# Minibinder edits against a PilN domain-containing protein

The target was a PilN domain-containing protein from *Kluyvera intermedia*.

Target sequence: MSQQLAERVQQRNAQRLQSAQLRQRQAGRQKTQAWSSRLTQLAEKLPAPAWLTALSYRDGVLSLTGTLTQFSAFSILDEGFASVADFLSGQAEKIQRDSEGLWLFEYQLREDVGYETP

Starting binder: QKLSIIALLLIDPKTGLPYGPPENKFSFVVDKKELAAKFKDDGEVEFINLNGKEFTDDEIEDAKELSEALKDFFERVRPQ

Predicted structure:
């Protein structure tokens, strides 16, 4: 009898651990899938005269480096990126014309992390 | 569980065309574990463990999904 009770307790503890591991795995997958959505939105907002050469993400900041063939495309890019979900703000860190007439830019988007919950 | 991404696309900034091998480099850092991604000729992704720390199967699966999303993104935003 006491062996059957001990087996039931172990079985319940194993189920609780497995459920917690599944919830953590699902949260990780949801974060990964959110990146697919974010990248799709960014691609939709990038105007034709612009292309990217680098992307980095660290500590809630997404940095995009690229080139514009004409400066007028920057305002379209800036307005479009400001509308992407999951980001609070966006701003150019650098816009500089090179000797060949291209506009080099670095643009940063700050992630909207849920620090508003208690 | 901190995630960092570094994606370098080897694109000539004047033409918007690739000027190196098709191997775009993505680097992922998850809790101080560093993983680089390389796309093979058949389109499959190969991971290179950069600092010797072991990755779980779930971390590899997530890195593979993210690498494919980044590849699709850069292909979509290339000049046409």
């Amino acid at each position: 009898m006491s062996q059957q009770l001990a087996e039931r307790v172990q079985q319940r503890n194993a189920q609780r651990l497995q459920s917690a591991q599944l919830r953590q795995r699902q949260a990780g997958r949801q974060k990964t899938q959110a990146w697919s959505s974010r990248l799709t939105q960014l691609a939709e907002k990038l105007p034709a005269p612009a292309w990217l050469t680098a992307l980095s993400y660290r500590d809630g900041v997404l940095s995009l480096t690229g080139t514009l063939t004409q400066f007028s495309a920057f305002s379209i890019l800036d307005e479009g990126f400001a509308s992407v979900a999951d980001f609070l703000s966006g701003q150019a860190e650098k816009i500089q014309r090179d000797s060949e007439g291209l506009w080099l830019f670095e643009y940063q988007l700050r992630e909207d992390v849920g620090y508003e919950t208690p | 569980q901190k995630l960092s991404i570094i994606a370098l696309l080897l694109i000539d900034p004047k033409t918007g065309l690739p000027y190196g091998p098709p191997e775009n480099k993505f680097s992922f850092v998850v809790d101080k574990k560093e993983l680089a991604a390389k796309f093979k000729d058949d389109g499959e992704v190969e991971f290179i463990n950069l600092n010797g720390k072991e990755f779980t199967d779930d971390e590899i699966e997530d890195a593979k999904e993210l690498s494919e999303a980044l590849k699709d993104f850069f292909e979509r935003v290339r000049p046409q």

All structures and binding changes described here were computed, not measured.

## K2N, I6D and A69D

With K2N, I6D and A69D, the predicted interaction was strengthened, and all three edits were carried forward. Binder position 2 lost its salt bridge to target Asp59, strand residue Asp6 gained a hydrogen bond to target Ser56, and helix position 69 stayed against target Ser36. No edit could be credited individually.

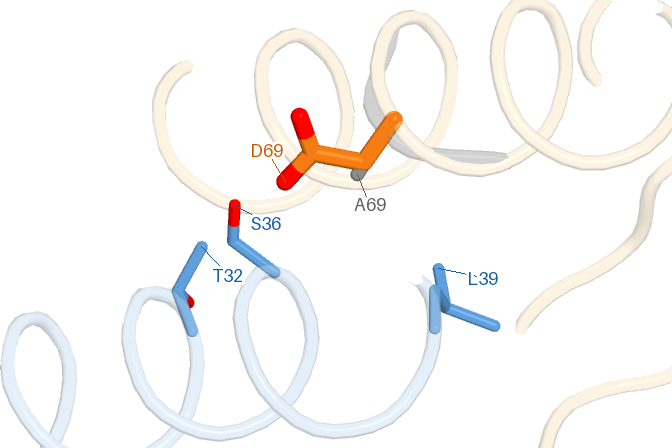
A69D near target Thr32, Ser36 and Leu39, with the old side chain gray, the new one orange and target residues blue. Only one of the repeated predictions is pictured each time, with dashes for its possible hydrogen bonds; the discussion ignores those that don't recur across predictions.

## L8R

Between the L8R candidate and the best design so far, the better predicted binder was the candidate, so L8R was kept. On the binder's strand, leucine had only grazed target Thr53 and Ala54, whereas arginine rested against Ala54. Its longer reach may have helped, although the binder's Asp6 lost its hydrogen bond.

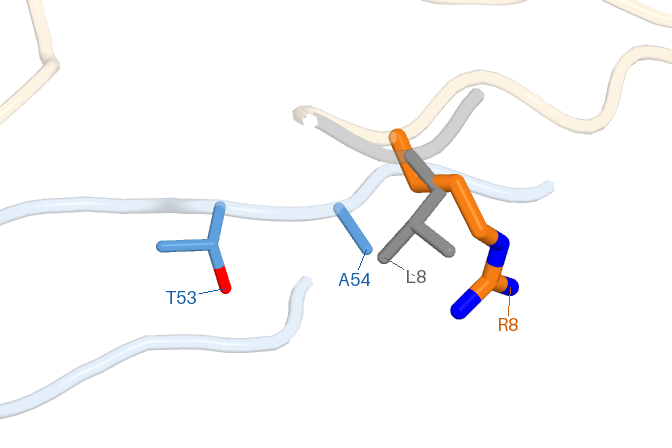
L8R beside target Thr53 and Ala54.

## K32D

The K32D candidate was expected to bind about as tightly as the best design so far and was not adopted. Neither side chain at this loop position made steady target contact, which probably explained why reversing the charge mattered little.

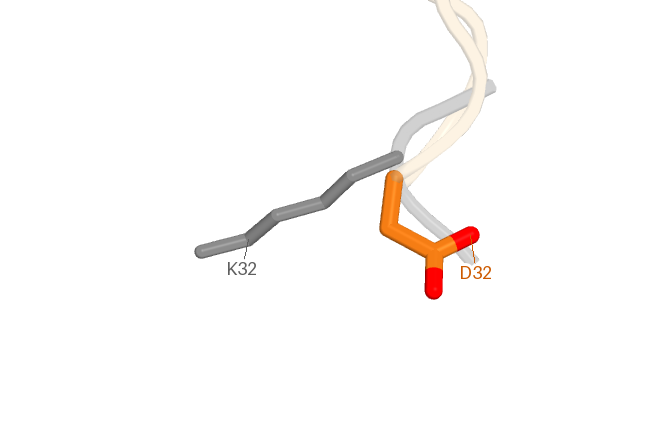
K32D, with no target residue close enough to draw.

## L66S

L66S greatly weakened the predicted interaction. The binder's helix residue Leu66 had lain against target Thr32 and Trp35; with serine, the binder could not be placed reliably. A small polar side chain presumably could not replace leucine's hydrophobic cover over the tryptophan.

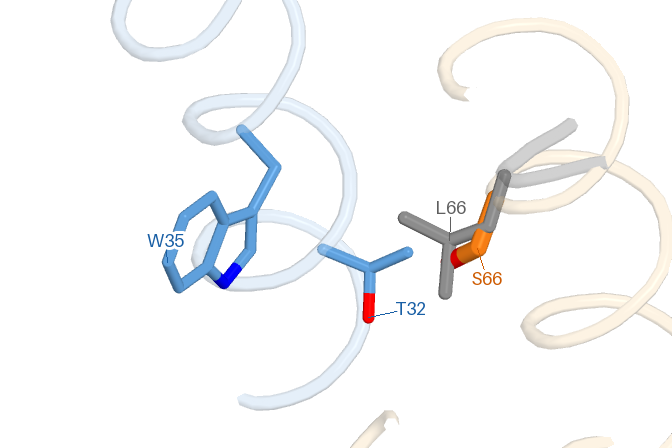
L66S with target Thr32 and Trp35.

## S4Y, A7L and R8Y

Against a candidate carrying S4Y, A7L and R8Y, the best design so far was much the better predicted binder. The new tyrosines lost the contacts with target Arg58 and Ala54. The binder shifted, moving the backbone hydrogen bond of its residue 7 from target Leu55 to Tyr57, and that of its Leu9 from target Thr53 to Leu55. This suggested that the strand pairing had slipped.

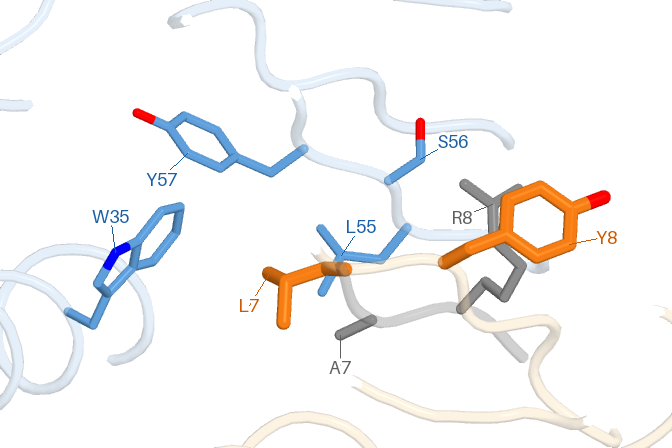
A7L and R8Y near target Trp35, Leu55, Ser56 and Tyr57, with the old binder laid onto the new pose.

## I5L, A7E and R8Y

The candidate with I5L, A7E and R8Y was expected to bind far more weakly. Binder Leu5 kept the backbone bond to target Tyr57, but those to target Leu55 and Thr53 disappeared, and binder Tyr8 found no steady partner. Together, the edits appeared to loosen the strand pairing.

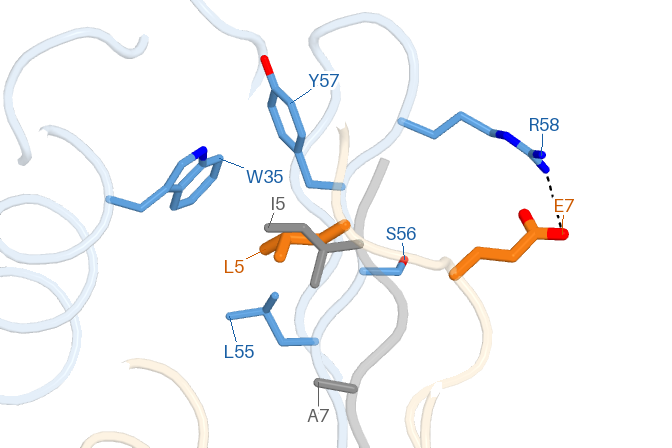
I5L and A7E with target Trp35, Leu55, Ser56, Tyr57 and Arg58.

## Q1G

With Q1G, the predicted interaction was essentially preserved, and the edit was not kept. The binder's first residue traded contact with target Gln24 for a backbone hydrogen bond to target Lys31, suggesting that its side chain was dispensable.

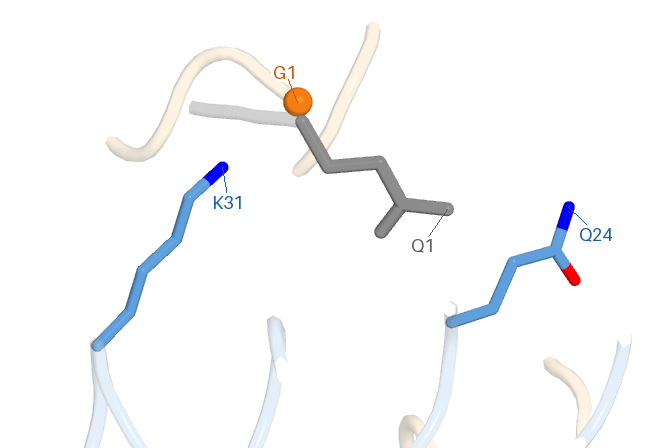
Q1G near target Gln24 and Lys31.

## P79M

The best design so far was a far better predicted binder than the P79M candidate. The binder's loop residue Pro79 had sat against target Trp51, while methionine made no lasting contact. Proline's rigid ring probably both shaped the loop and suited the flat aromatic surface.

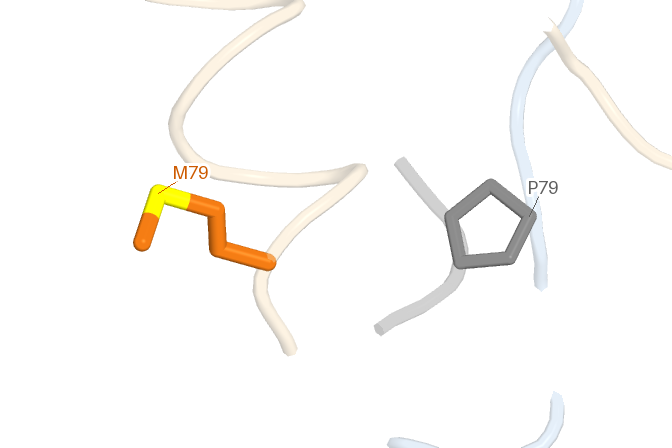
P79M, with the old binder laid onto the new pose and no target residue close enough to draw.

## I5L

I5L alone was expected to bind more weakly. Leucine retained this strand position's contacts with target Trp35 and Leu55 and its backbone bond to target Tyr57, and even added packing against Tyr57. The contacts did not explain the decline.

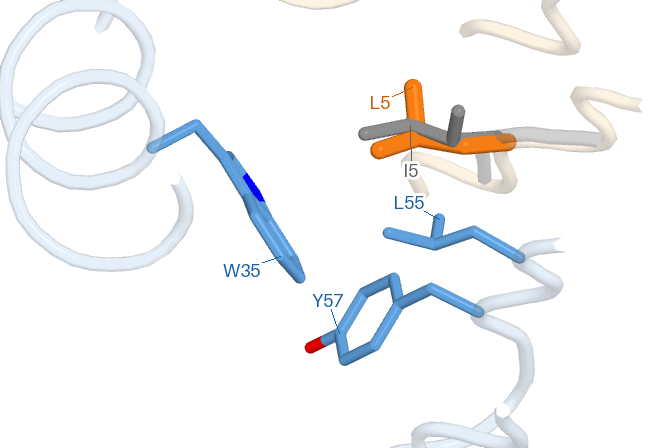
I5L among target Trp35, Leu55 and Tyr57.

## S4R, L9A and L66G

Combining S4R, L9A and L66G sharply weakened the modelled interaction and left no reliable placement. The original binder residues had touched target Arg58, Thr53, and Thr32 with Trp35, respectively. Given the L66S result, removing Leu66 may have been enough, but the effects were not separated.

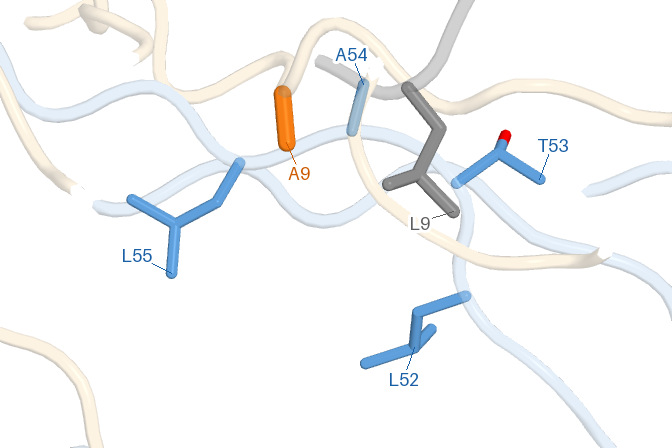
L9A near target Leu52, Thr53, Ala54 and Leu55, with the candidate laid onto the earlier pose.

## S4W, R8T and P79Q

Compared with the S4W, R8T and P79Q candidate, the best design so far was predicted to bind much better. Binder Trp4 kept contact with target Arg58 and added a hydrogen bond to target Asp59. However, binder Thr8 only skimmed the target strand, and position 79 lost target Trp51, as it had with methionine.

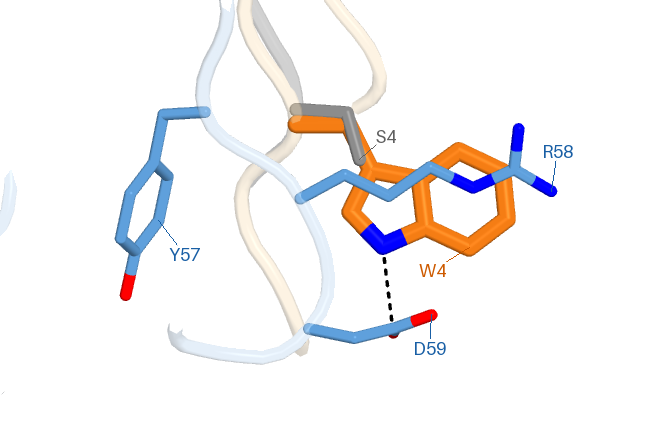
S4W beside target Tyr57, Arg58 and Asp59.

## F73L

The F73L candidate was expected to bind far more weakly. From the binder's helix, Phe73 had reached target Leu39, Leu42, Ala43, Leu52 and Leu55. Leucine missed Leu39 and Leu55, the binder shifted, and its Val77 lost contacts too. This hydrophobic pocket seemed to need the larger aromatic ring.

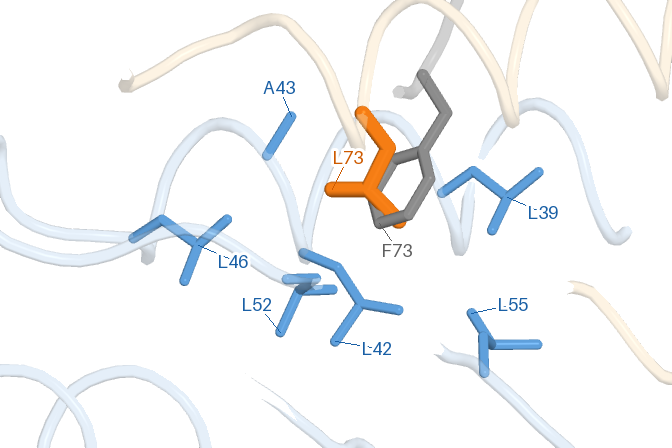
F73L among target Leu39, Leu42, Ala43, Leu46, Leu52 and Leu55.

## R8K

R8K left the predicted interaction about the same, so arginine stayed. Lysine also lay against target Ala54, suggesting that either long, positively charged side chain could serve at this strand position.

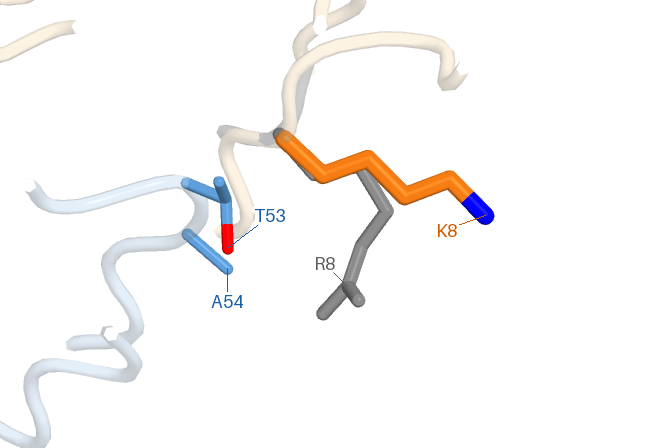
R8K beside target Thr53 and Ala54.

## L3R, R8S and V77F

Predicted binding strongly favored the best design so far over the L3R, R8S and V77F candidate, which had no dependable bound arrangement. Binder Leu3 had been peripheral, and Arg8 had met target Ala54. The binder's helix residue Val77 had nestled among target Ala43, Leu46 and Leu52, with a backbone bond to Leu52. Phenylalanine may have crowded that site, though it was not tested alone.

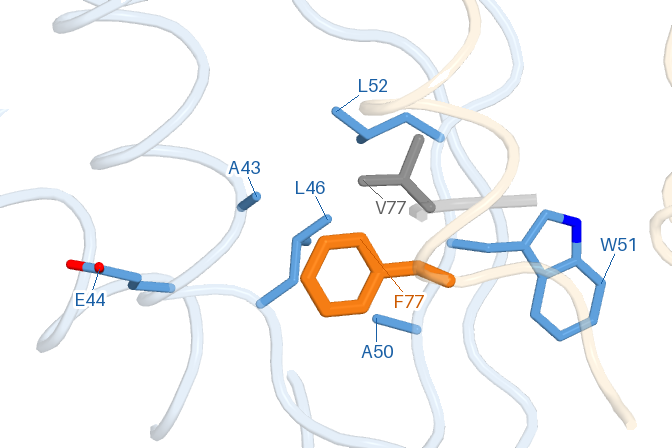
V77F near target Ala43, Leu46, Trp51 and Leu52.

## E68K

The E68K candidate was expected to bind more tightly and became the best design so far. Neither residue at this helix position touched the target steadily. Elsewhere, binder Ile11 gained contact with target Thr53 and binder Lys14 with target Glu100 and Leu102, while some other contacts lapsed. Altered charge balance may have helped, but no direct contact explained the gain.

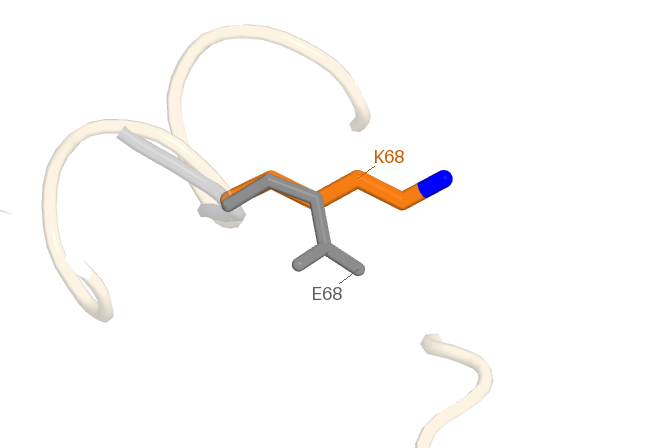
E68K, with no target residue close enough to draw.

## I5V

I5V weakened the predicted interaction. Valine kept the binder strand's backbone bond to target Tyr57 but lost side-chain contact with target Trp35, Leu55 and Tyr57. One carbon smaller than isoleucine, it probably fell short of this hydrophobic patch.

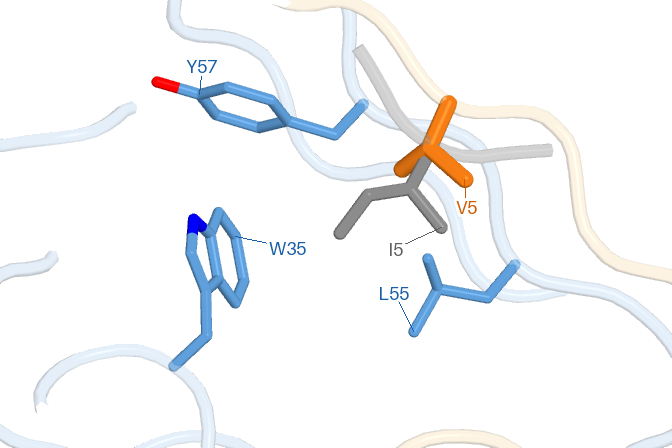
I5V with target Trp35, Leu55 and Tyr57.

## R76D

Of the R76D candidate and the best design so far, the latter was the better predicted binder. The binder's helix residue Arg76 had leaned on target Ala43, which aspartate scarcely reached. A negative charge near target Glu44 may also have been unfavorable.

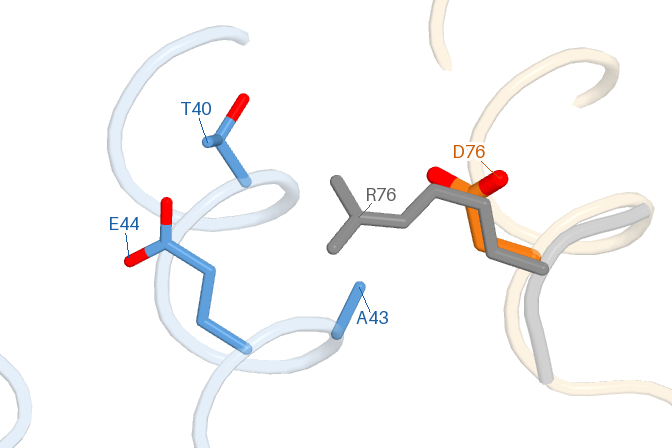
R76D near target Thr40, Ala43 and Glu44.

## Q1Y, R76K and V77Y

With Q1Y, R76K and V77Y, binding was expected to be far weaker. Binder Tyr1 gained contacts along the target helix, but binder Lys76 only brushed target Ala43. Binder Tyr77 met target Trp51 instead of valine's partners and lost the backbone bond to target Leu52, again hinting that the site was too small for a ring.

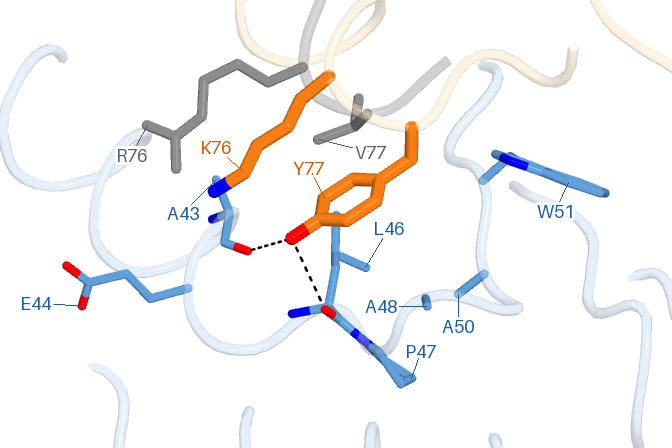
V77Y and R76K near target Ala43, Glu44, Leu46 and Trp51.

## The final design and the target's preferences

The best design overall carried K2N, I6D, L8R, E68K and A69D. It was predicted to bind far better than the start, with a confidently modelled interface.

Final binder: QNLSIDARLLIDPKTGLPYGPPENKFSFVVDKKELAAKFKDDGEVEFINLNGKEFTDDEIEDAKELSKDLKDFFERVRPQ

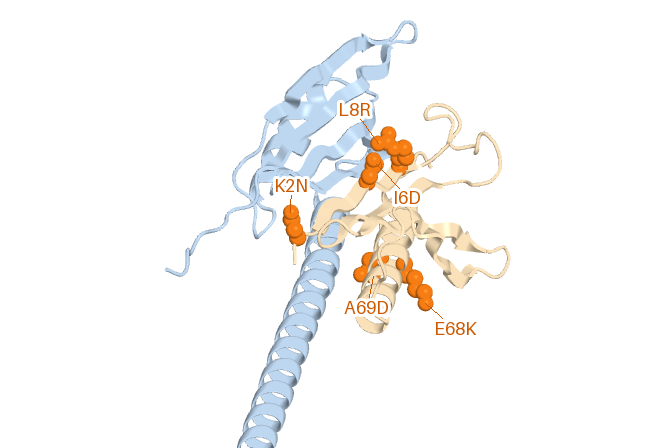
The final complex, with the target pale blue, the binder pale orange and side chains that differ from the start as orange spheres.

The predictions favored a binder strand whose positions 5, 7 and 9 paired through the backbone with target Tyr57, Leu55 and Thr53. Isoleucine suited position 5 better than leucine or valine, and position 8 did best with arginine or lysine.

On the binder's helix, they favored hydrophobic Leu66 against target Trp35, aromatic Phe73 in the leucine-rich pocket, long Arg76 over target Ala43 and compact Val77 beside target Leu52. Beyond the helix, binder Pro79 suited target Trp51. Lysine was preferred to glutamate at binder position 68 despite making no steady contact.

The predictions argued against shrinking binder residues 66 or 73, placing aspartate at 76 or replacing Pro79. Larger side chains at 7 and aromatic ones at 77 also looked unfavorable, although that evidence came only from combined edits.